User: The target is a bacterial transposase IS200-like domain-containing protein.

Target sequence: MELPRRKPNRLPNYDYSQAGYYFITLCTKDKQPLFWQPSVGADIIRPPQGIQLSSIGRVVDEAIRAIPAHYPNVALDKFVVMPNHIHLILALAEPDGRIISAPTKPLSTVIGSMKRAAAKRAGIPLWQKSFHDHVIRGEADYRRIWNYIDANPRKWREDCYYV

Starting minibinder: MKTKREKRFERIMRAVLAIHRTSGFSKSLFRRFARIFFRQFLRIFGGSDEEFFEKILEEVLREL

In silico complex, binder last:
């Protein structure tokens, strides 16, 4: 008989060390503002904010949206494509195909795959070498990050990546 | 007999429960976590497995 909290099923030999909610930031090489159209996003004219992606920006948007099809145990939550960087919230539930003793960086594998796919289509050295990640630890942290991502296009001039 | 994708979804949902017990994450965050995977699996794999995915999701949500 199994305790309700620990069972209905045990998951022996399962590595949960990489599972969680992650806030991820990627930046272009040299902070080049490649992802939006170069048109003035006009302080003079303020329609409802629609991000106008460049052709390279659309390549990146498509690569982000493709993550779940290539990695079914990774879910895409909120994201934004800014002129020279992107922010993602990803949920990682399980490291597919791993044994407990195997070394693994499933987040870095997922992000690396997306980065390579986008760079190949863009035809240039697109990305800064690494990415930043933060483990989302609770509802307040999630809401703060979600709201930051949502407001990022409107607050671009105040952003630390602004060039 | 469960398909490969049904077994994978079940494993993912069991991992969500296990993480709940070792983290400081709120109940509502875990419910969001589970629901995002449910919607993603339906989108990728289609409706033939929907009843199974719903059953597992509901079991997980009840355990919280």
């Amino acid at each position: 008989m199994e305790l309700p909290r620990r069972k209905p099923n045990r998951l022996p030999n399962y590595d949960y060390s990489q599972a969680g909610y992650y806030f991820i930031t990627l930046c272009t090489k040299d902070k080049q503002p490649l992802f939006w159209q170069p048109s003035v996003g006009a302080d003079i004219i303020r329609p409802p904010q629609g991000i106008q992606l460049s052709s390279i920006g659309r390549v990146v948007d498509e690569a982000i949206r493709a993550i779940p099809a290539h990695y079914p145990n990774v879910a895409l939550d909120k994201f934004v494509v800014m002129p020279n960087h992107i922010h993602l919230i990803l949920a990682l539930a399980e490291p597919d195909g791993r044994i407990i003793s195997a070394p693994t960086k499933p987040l870095s594998t997922v992000i690396g795959s997306m980065k390579r796919a986008a760079a190949k289509r863009a035809g240039i050295p697109l990305w800064q070498k690494s990415f930043h990640d933060h483990v989302i630890r609770g509802e307040a942290d999630y809401r703060r990050i979600w709201n930051y991502i949502d407001a990022n296009p409107r607050k671009w001039r105040e952003d630390c990546y602004y060039v | 007999m469960k398909t490969k994708r049904e077994k994978r979804f079940e494993r993912i949902m069991r991992a969500v429960l296990a993480i709940h017990r070792t983290s400081g994450f709120s109940k509502s965050l875990f419910r969001r976590f589970a629901r995002i995977f449910f919607r993603q699996f339906l989108r990728i794999f289609g409706g033939s497995d929907e009843e199974f995915f719903e059953k597992i999701l509901e079991e997980v949500l009840r355990e919280l």

All structures and binding effects discussed here are computed, not measured. What does I19E do to the binder?

Reply: I19E is predicted to bind more weakly. Ile19, in the binder's first helix, rests against the target's Ala19, whereas the glutamate mutant cannot be placed reliably. A charge probably suits this nonpolar contact poorly. The starting design remains the reference, the best so far.

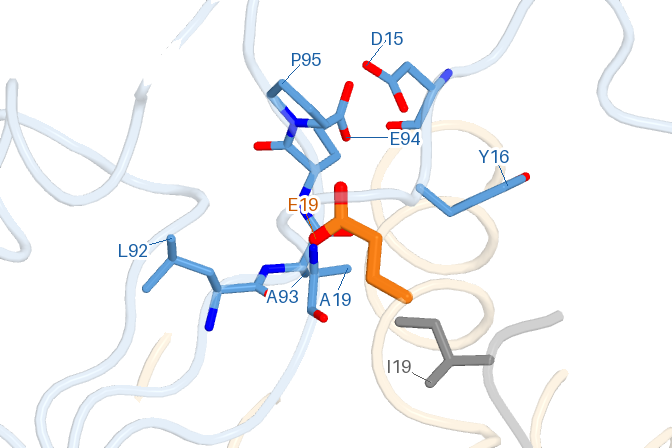
I19E laid onto the earlier pose near target Tyr16, Ala19 and Leu92, with the old side chain gray, the new one orange and target residues blue. In every panel, a dashed line is a polar contact in that particular model; the text counts only contacts that most of the models share.

User: What about L29I+I36L?

Reply: This mutant is predicted to bind more tightly and becomes the reference. Both positions lie in the second helix. Ile29 keeps leucine's contacts with target Tyr21 and Gly138 but loses Tyr142, while Leu36 adds target Tyr21 and Leu76 to Ala75 and Asp77. Different branching may improve the fit, though neither edit can be credited alone.

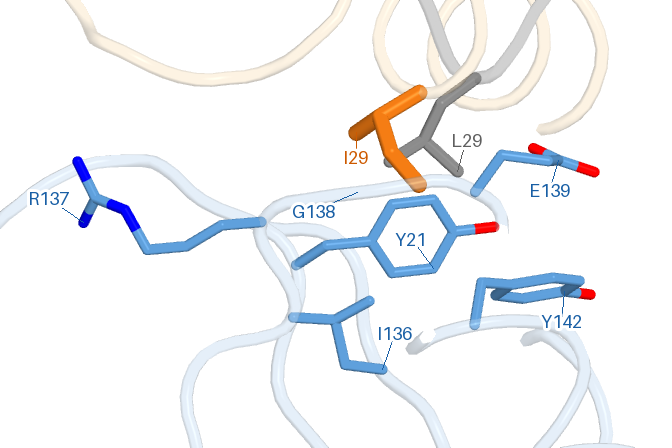
L29I beside target Tyr21, Gly138 and Tyr142.

User: And I19R+Q40W?

Reply: The pair is predicted to bind far more weakly, with no dependable pose. Arginine puts a charge where Ile19 meets target Ala19. Tryptophan replaces the second helix's Gln40, which touches target Pro68 and Ala75 and hydrogen-bonds to the backbone of Val74 and Leu76. Either the charge or the bulky ring could be responsible.

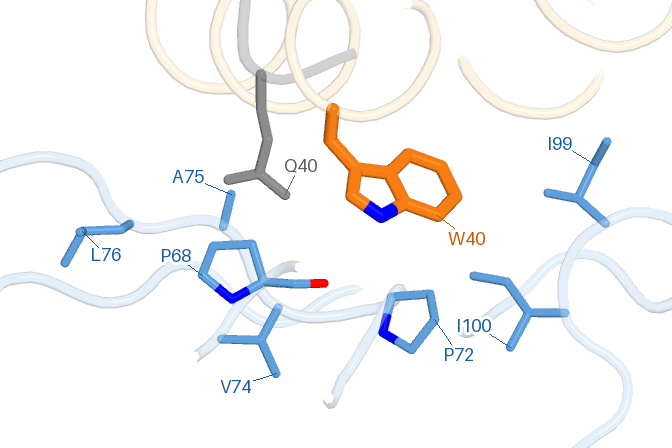
Q40W near target Pro68, Val74 and Leu76.

User: How does I29L+Q40A fare?

Reply: It too is predicted to bind far more weakly, and its placement is uncertain. Leu29 merely restores the starting residue beside target Tyr21 and Gly138. Suspicion therefore falls on Ala40, whose methyl cannot make glutamine's hydrogen bonds, but that edit is not isolated.

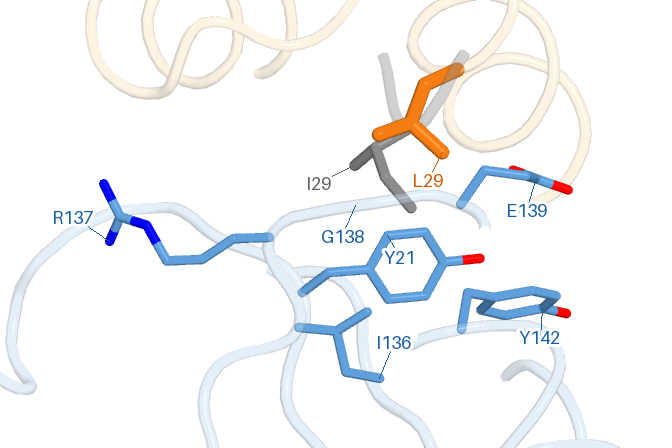
I29L laid onto the earlier pose near target Tyr21, Gly138 and Tyr142.

User: What happens with S23Y?

Reply: Tighter binding is predicted, making this the reference. Ser23, in the first helix, has no lasting target contact. Tyrosine lies against target Val135 and Arg137, and its backbone hydrogen-bonds to that of Gly138. The pose shifts: binder Phe25 trades Val135 and Arg137 for target Tyr21, and binder Ile19 gains target Gly20 and Tyr21. The ring plausibly covers surface that serine cannot reach.

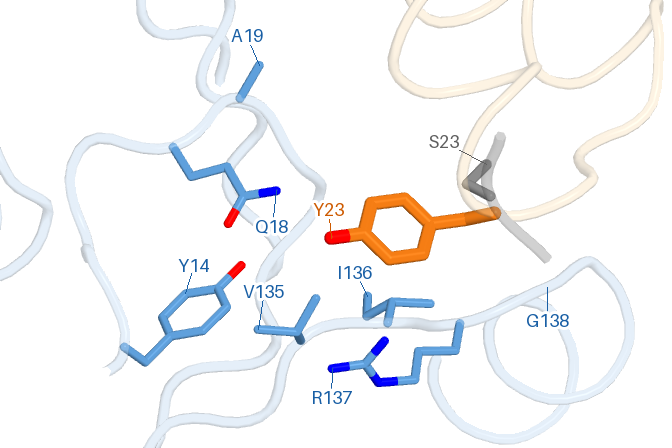
S23Y near target Val135, Arg137 and Gly138, with the old binder laid onto the new pose.

User: What does K2L+R32H do?

Reply: Predicted binding is about the same, so the reference stays. Position 2, in the opening loop, stays clear of the target either way. In the second helix, Arg32 forms a salt bridge with target Asp77 and a hydrogen bond with Tyr142. Histidine hydrogen-bonds to both, which may compensate for the lost salt bridge.

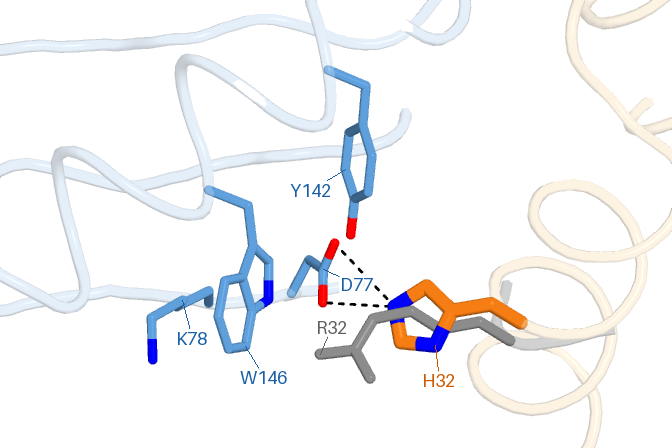
R32H beside target Asp77 and Tyr142.

User: And I19A?

Reply: This single edit is predicted to bind far more weakly. Ile19 spans target Ala19, Gly20 and Tyr21, while alanine reaches only Tyr21. Together with the glutamate result, this suggests that the site needs nonpolar bulk, and being uncharged is not enough.

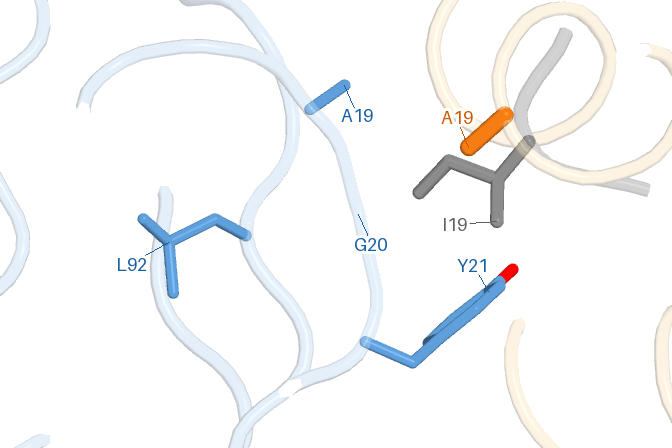
I19A beside target Ala19, Gly20 and Tyr21.

User: What about F33Y+F37E?

Reply: Much weaker binding is predicted, and no convincing pose emerges. On the second helix, Phe33 lies against target Tyr21, Asp77, Ala91 and Tyr142, and Phe37 covers Asn73, Val74, Ala75, Ala91 and Ala93. Burying a carboxylate on that largely nonpolar patch is probably costly, although the hydroxyl added at 33 may contribute.

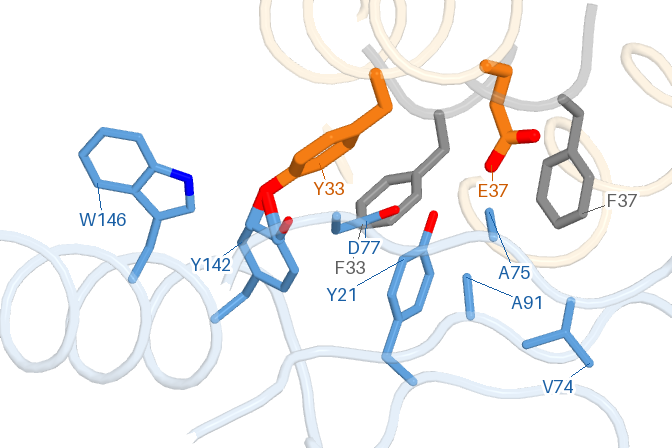
F33Y and F37E near target Tyr21, Val74, Ala75 and Ala91.

User: How does Q40N+I44T compare?

Reply: It is predicted to bind about as tightly as the reference, which stays. Asn40 still touches target Pro68, but its hydrogen bond goes to the backbone of Val74 instead of Pro68. One helical turn along, Ile44 rests on target Pro72, whereas the smaller threonine only grazes Pro68 and Pro72.

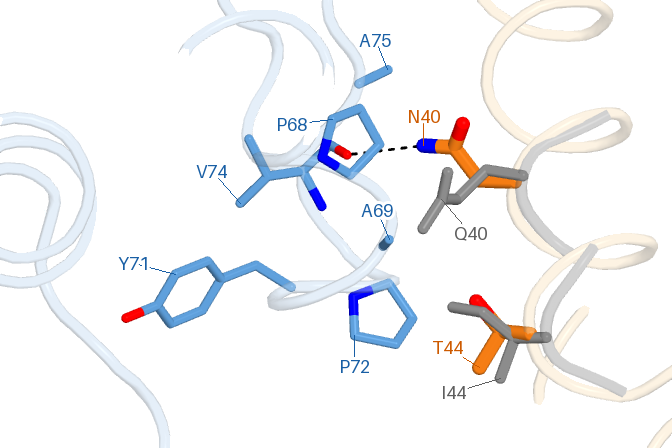
Q40N and I44T near target Pro68, Pro72 and Val74.

User: And Q40N alone?

Reply: That mutant is predicted to bind more tightly and takes over as the reference. Where glutamine bonds to the backbone of target Pro68, the shorter amide also engages Tyr71 and Val74, apparently fitting this loop better. Binder Ile44 gains target Ala69, though binder Tyr23 loses its bond to target Gly138. The comparison implies that I44T cancels this benefit, probably through poorer packing.

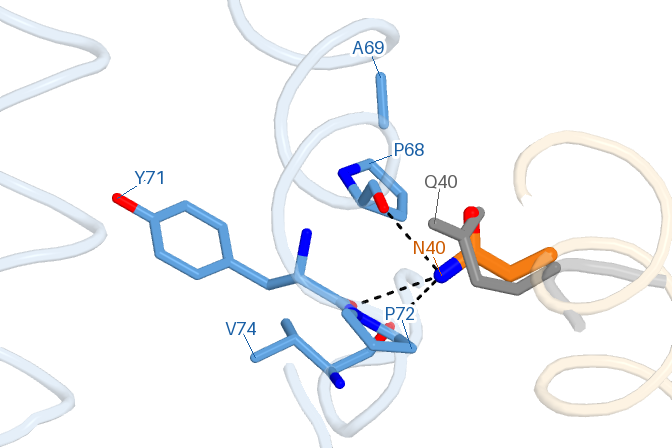
Q40N beside target Pro68, Tyr71 and Val74.

User: What does R32K+R43A change?

Reply: Predicted binding is essentially unchanged, and neither edit is kept. Lys32 reproduces arginine's salt bridge to target Asp77 and hydrogen bond to Tyr142. Arg43, in the second helix, only brushes target Pro68, so alanine seems to give up little.

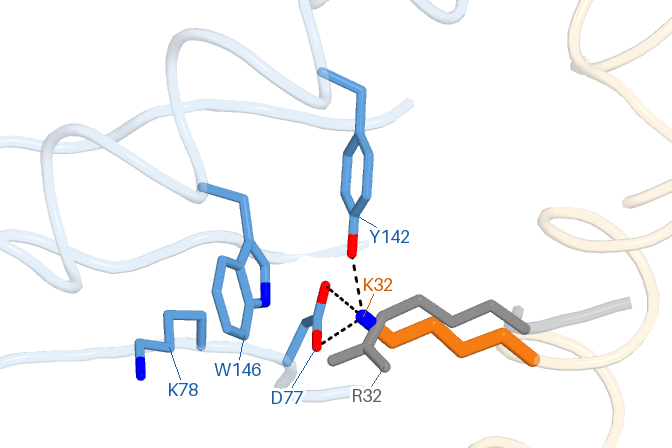
R32K beside target Asp77 and Tyr142.

User: What about I12F+F37Y?

Reply: These edits are predicted to make the design bind far more weakly. In the first helix, Phe12 leaves isoleucine's partner, target Pro72, for Ala93, Pro95 and Ile100. Tyr37 keeps most of phenylalanine's packing and hydrogen-bonds to the backbone of target Asn73, Ala91 and Ala93, but binder Asn40 loses target Pro68. The larger side chains may unseat their neighbours, and the new hydrogen bonds do not rescue the pair.

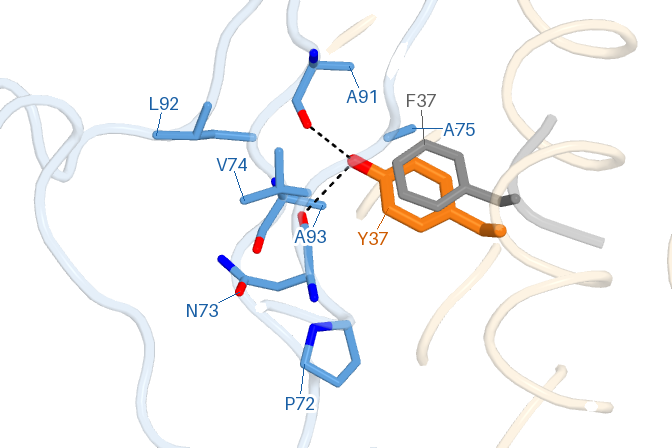
F37Y among target Asn73, Val74, Ala91 and Ala93.

User: And F25L+R32G?

Reply: The mutant is predicted to bind far more weakly and has no trustworthy pose. Phe25, in the loop between the first two helices, contacts target Tyr21, Ile136, Gly138 and Glu139, a surface leucine may cover less well. Glycine removes Arg32's bonds to target Asp77 and Tyr142 and may loosen the helix. The effects cannot be separated.

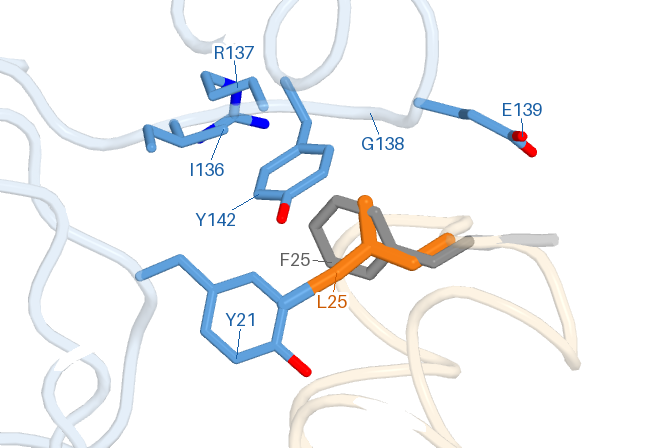
F25L near target Tyr21, Ile136 and Glu139.

User: How does T22K+F38Q do?

Reply: It becomes the reference, as it is predicted to bind more tightly. Position 22, in the first helix, goes from skimming target Arg10 to skimming Ser17. Position 38, in the second, has no stable target contact before or after. Binder Ala15 gains target Tyr16, but the contacts offer little explanation.

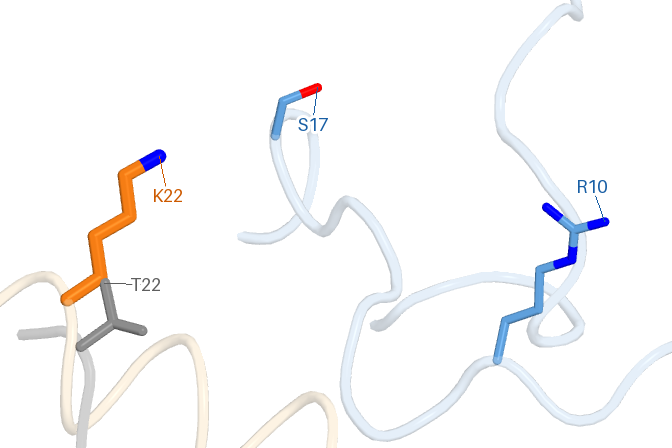
T22K near target Arg10 and Ser17.

User: What about R32H+V60L?

Reply: Binding is predicted to be tighter, and both edits enter the reference. His32 replaces the salt bridge with a hydrogen bond and packing against target Asp77, and loses the bond to Tyr142. Position 60, in the third helix, stays away from the target. Since R32H brings no gain alongside K2L, Leu60 may help the binder's own fold, but the references differ and the cause is unresolved.

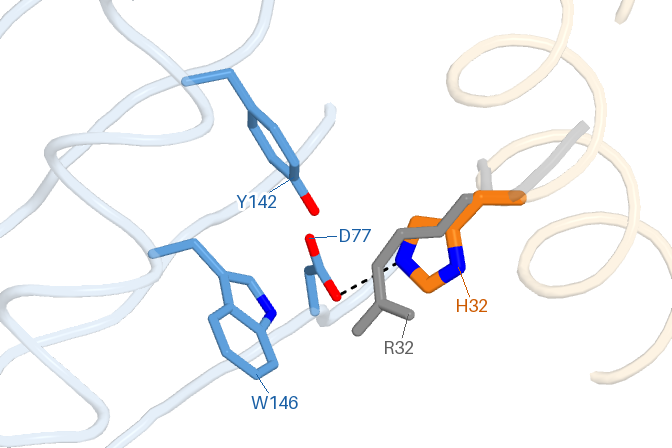
R32H near target Asp77, Tyr142 and Trp146.

User: And I12V+A15S?

Reply: This pair is predicted to bind more weakly, so the reference stands. The shorter Val12 loses target Pro72 and only just reaches Ala93 and Glu94. Ser15, a turn along the first helix, keeps alanine's contact with target Ala93 and adds a hydrogen bond to the Glu94 backbone. That bond may not repay the lost nonpolar packing.

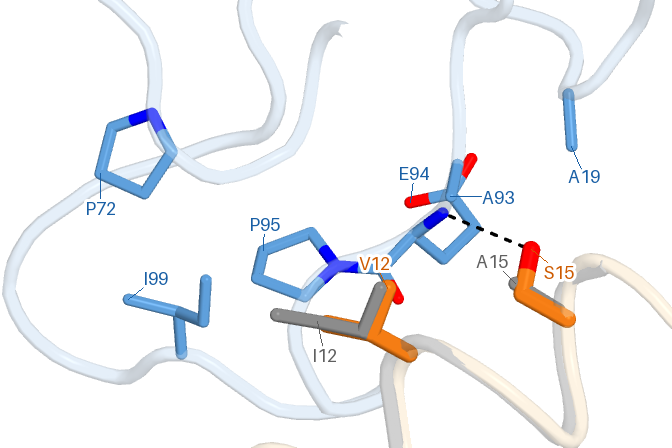
I12V and A15S near target Pro72, Ala93 and Glu94.

User: Which design is best overall?

Reply: The one carrying T22K+S23Y+L29I+R32H+I36L+F38Q+Q40N+V60L. It is predicted to bind far more tightly than the start, with a confidently modelled interface.

Final sequence: MKTKREKRFERIMRAVLAIHRKYGFSKSIFRHFARLFQRNFLRIFGGSDEEFFEKILEELLREL

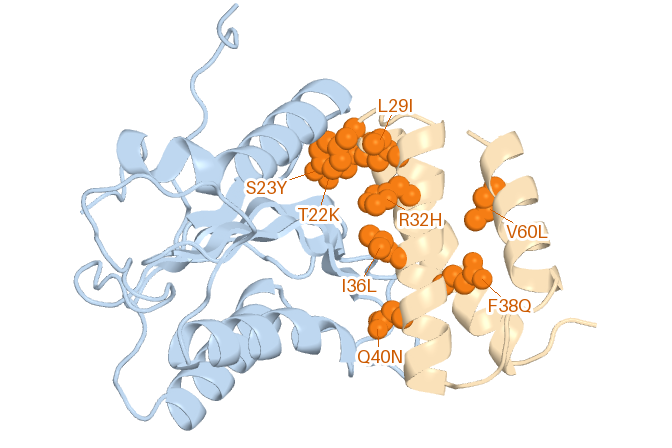
The whole final complex, with the target pale blue, the binder pale orange and side chains that differ from the start as orange spheres.

User: What does this target want from a binder?

Reply: The predictions favor nonpolar coverage of its strands, with polar contacts around the edges. The clearest evidence supports a sizeable hydrophobic residue such as Ile19 over target Ala19, Gly20 and Tyr21, an aromatic Tyr23 against target Val135 and Arg137, and a short amide, Asn40, bonding to the backbone of target Pro68, Tyr71 and Val74.

Paired edits support, less directly, binder Phe25 and Phe33 near target Tyr21, Phe37 over target Val74, Ala75 and Ala91, and Ile12 and Ile44 on target Pro72. Binder Ile29 and Leu36 are favored together. Position 32 accepts arginine, lysine or histidine, each able to bond to target Asp77.

The predictions argue against charging or shrinking binder position 19, and against threonine at 44. Alanine or tryptophan at 40, glutamate or tyrosine at 37, tyrosine at 33, leucine at 25, glycine at 32 and a resized side chain at 12 also warrant caution, though each appears only beside another edit. Extra hydrogen bonds are not enough to improve predicted binding when the surrounding packing suffers.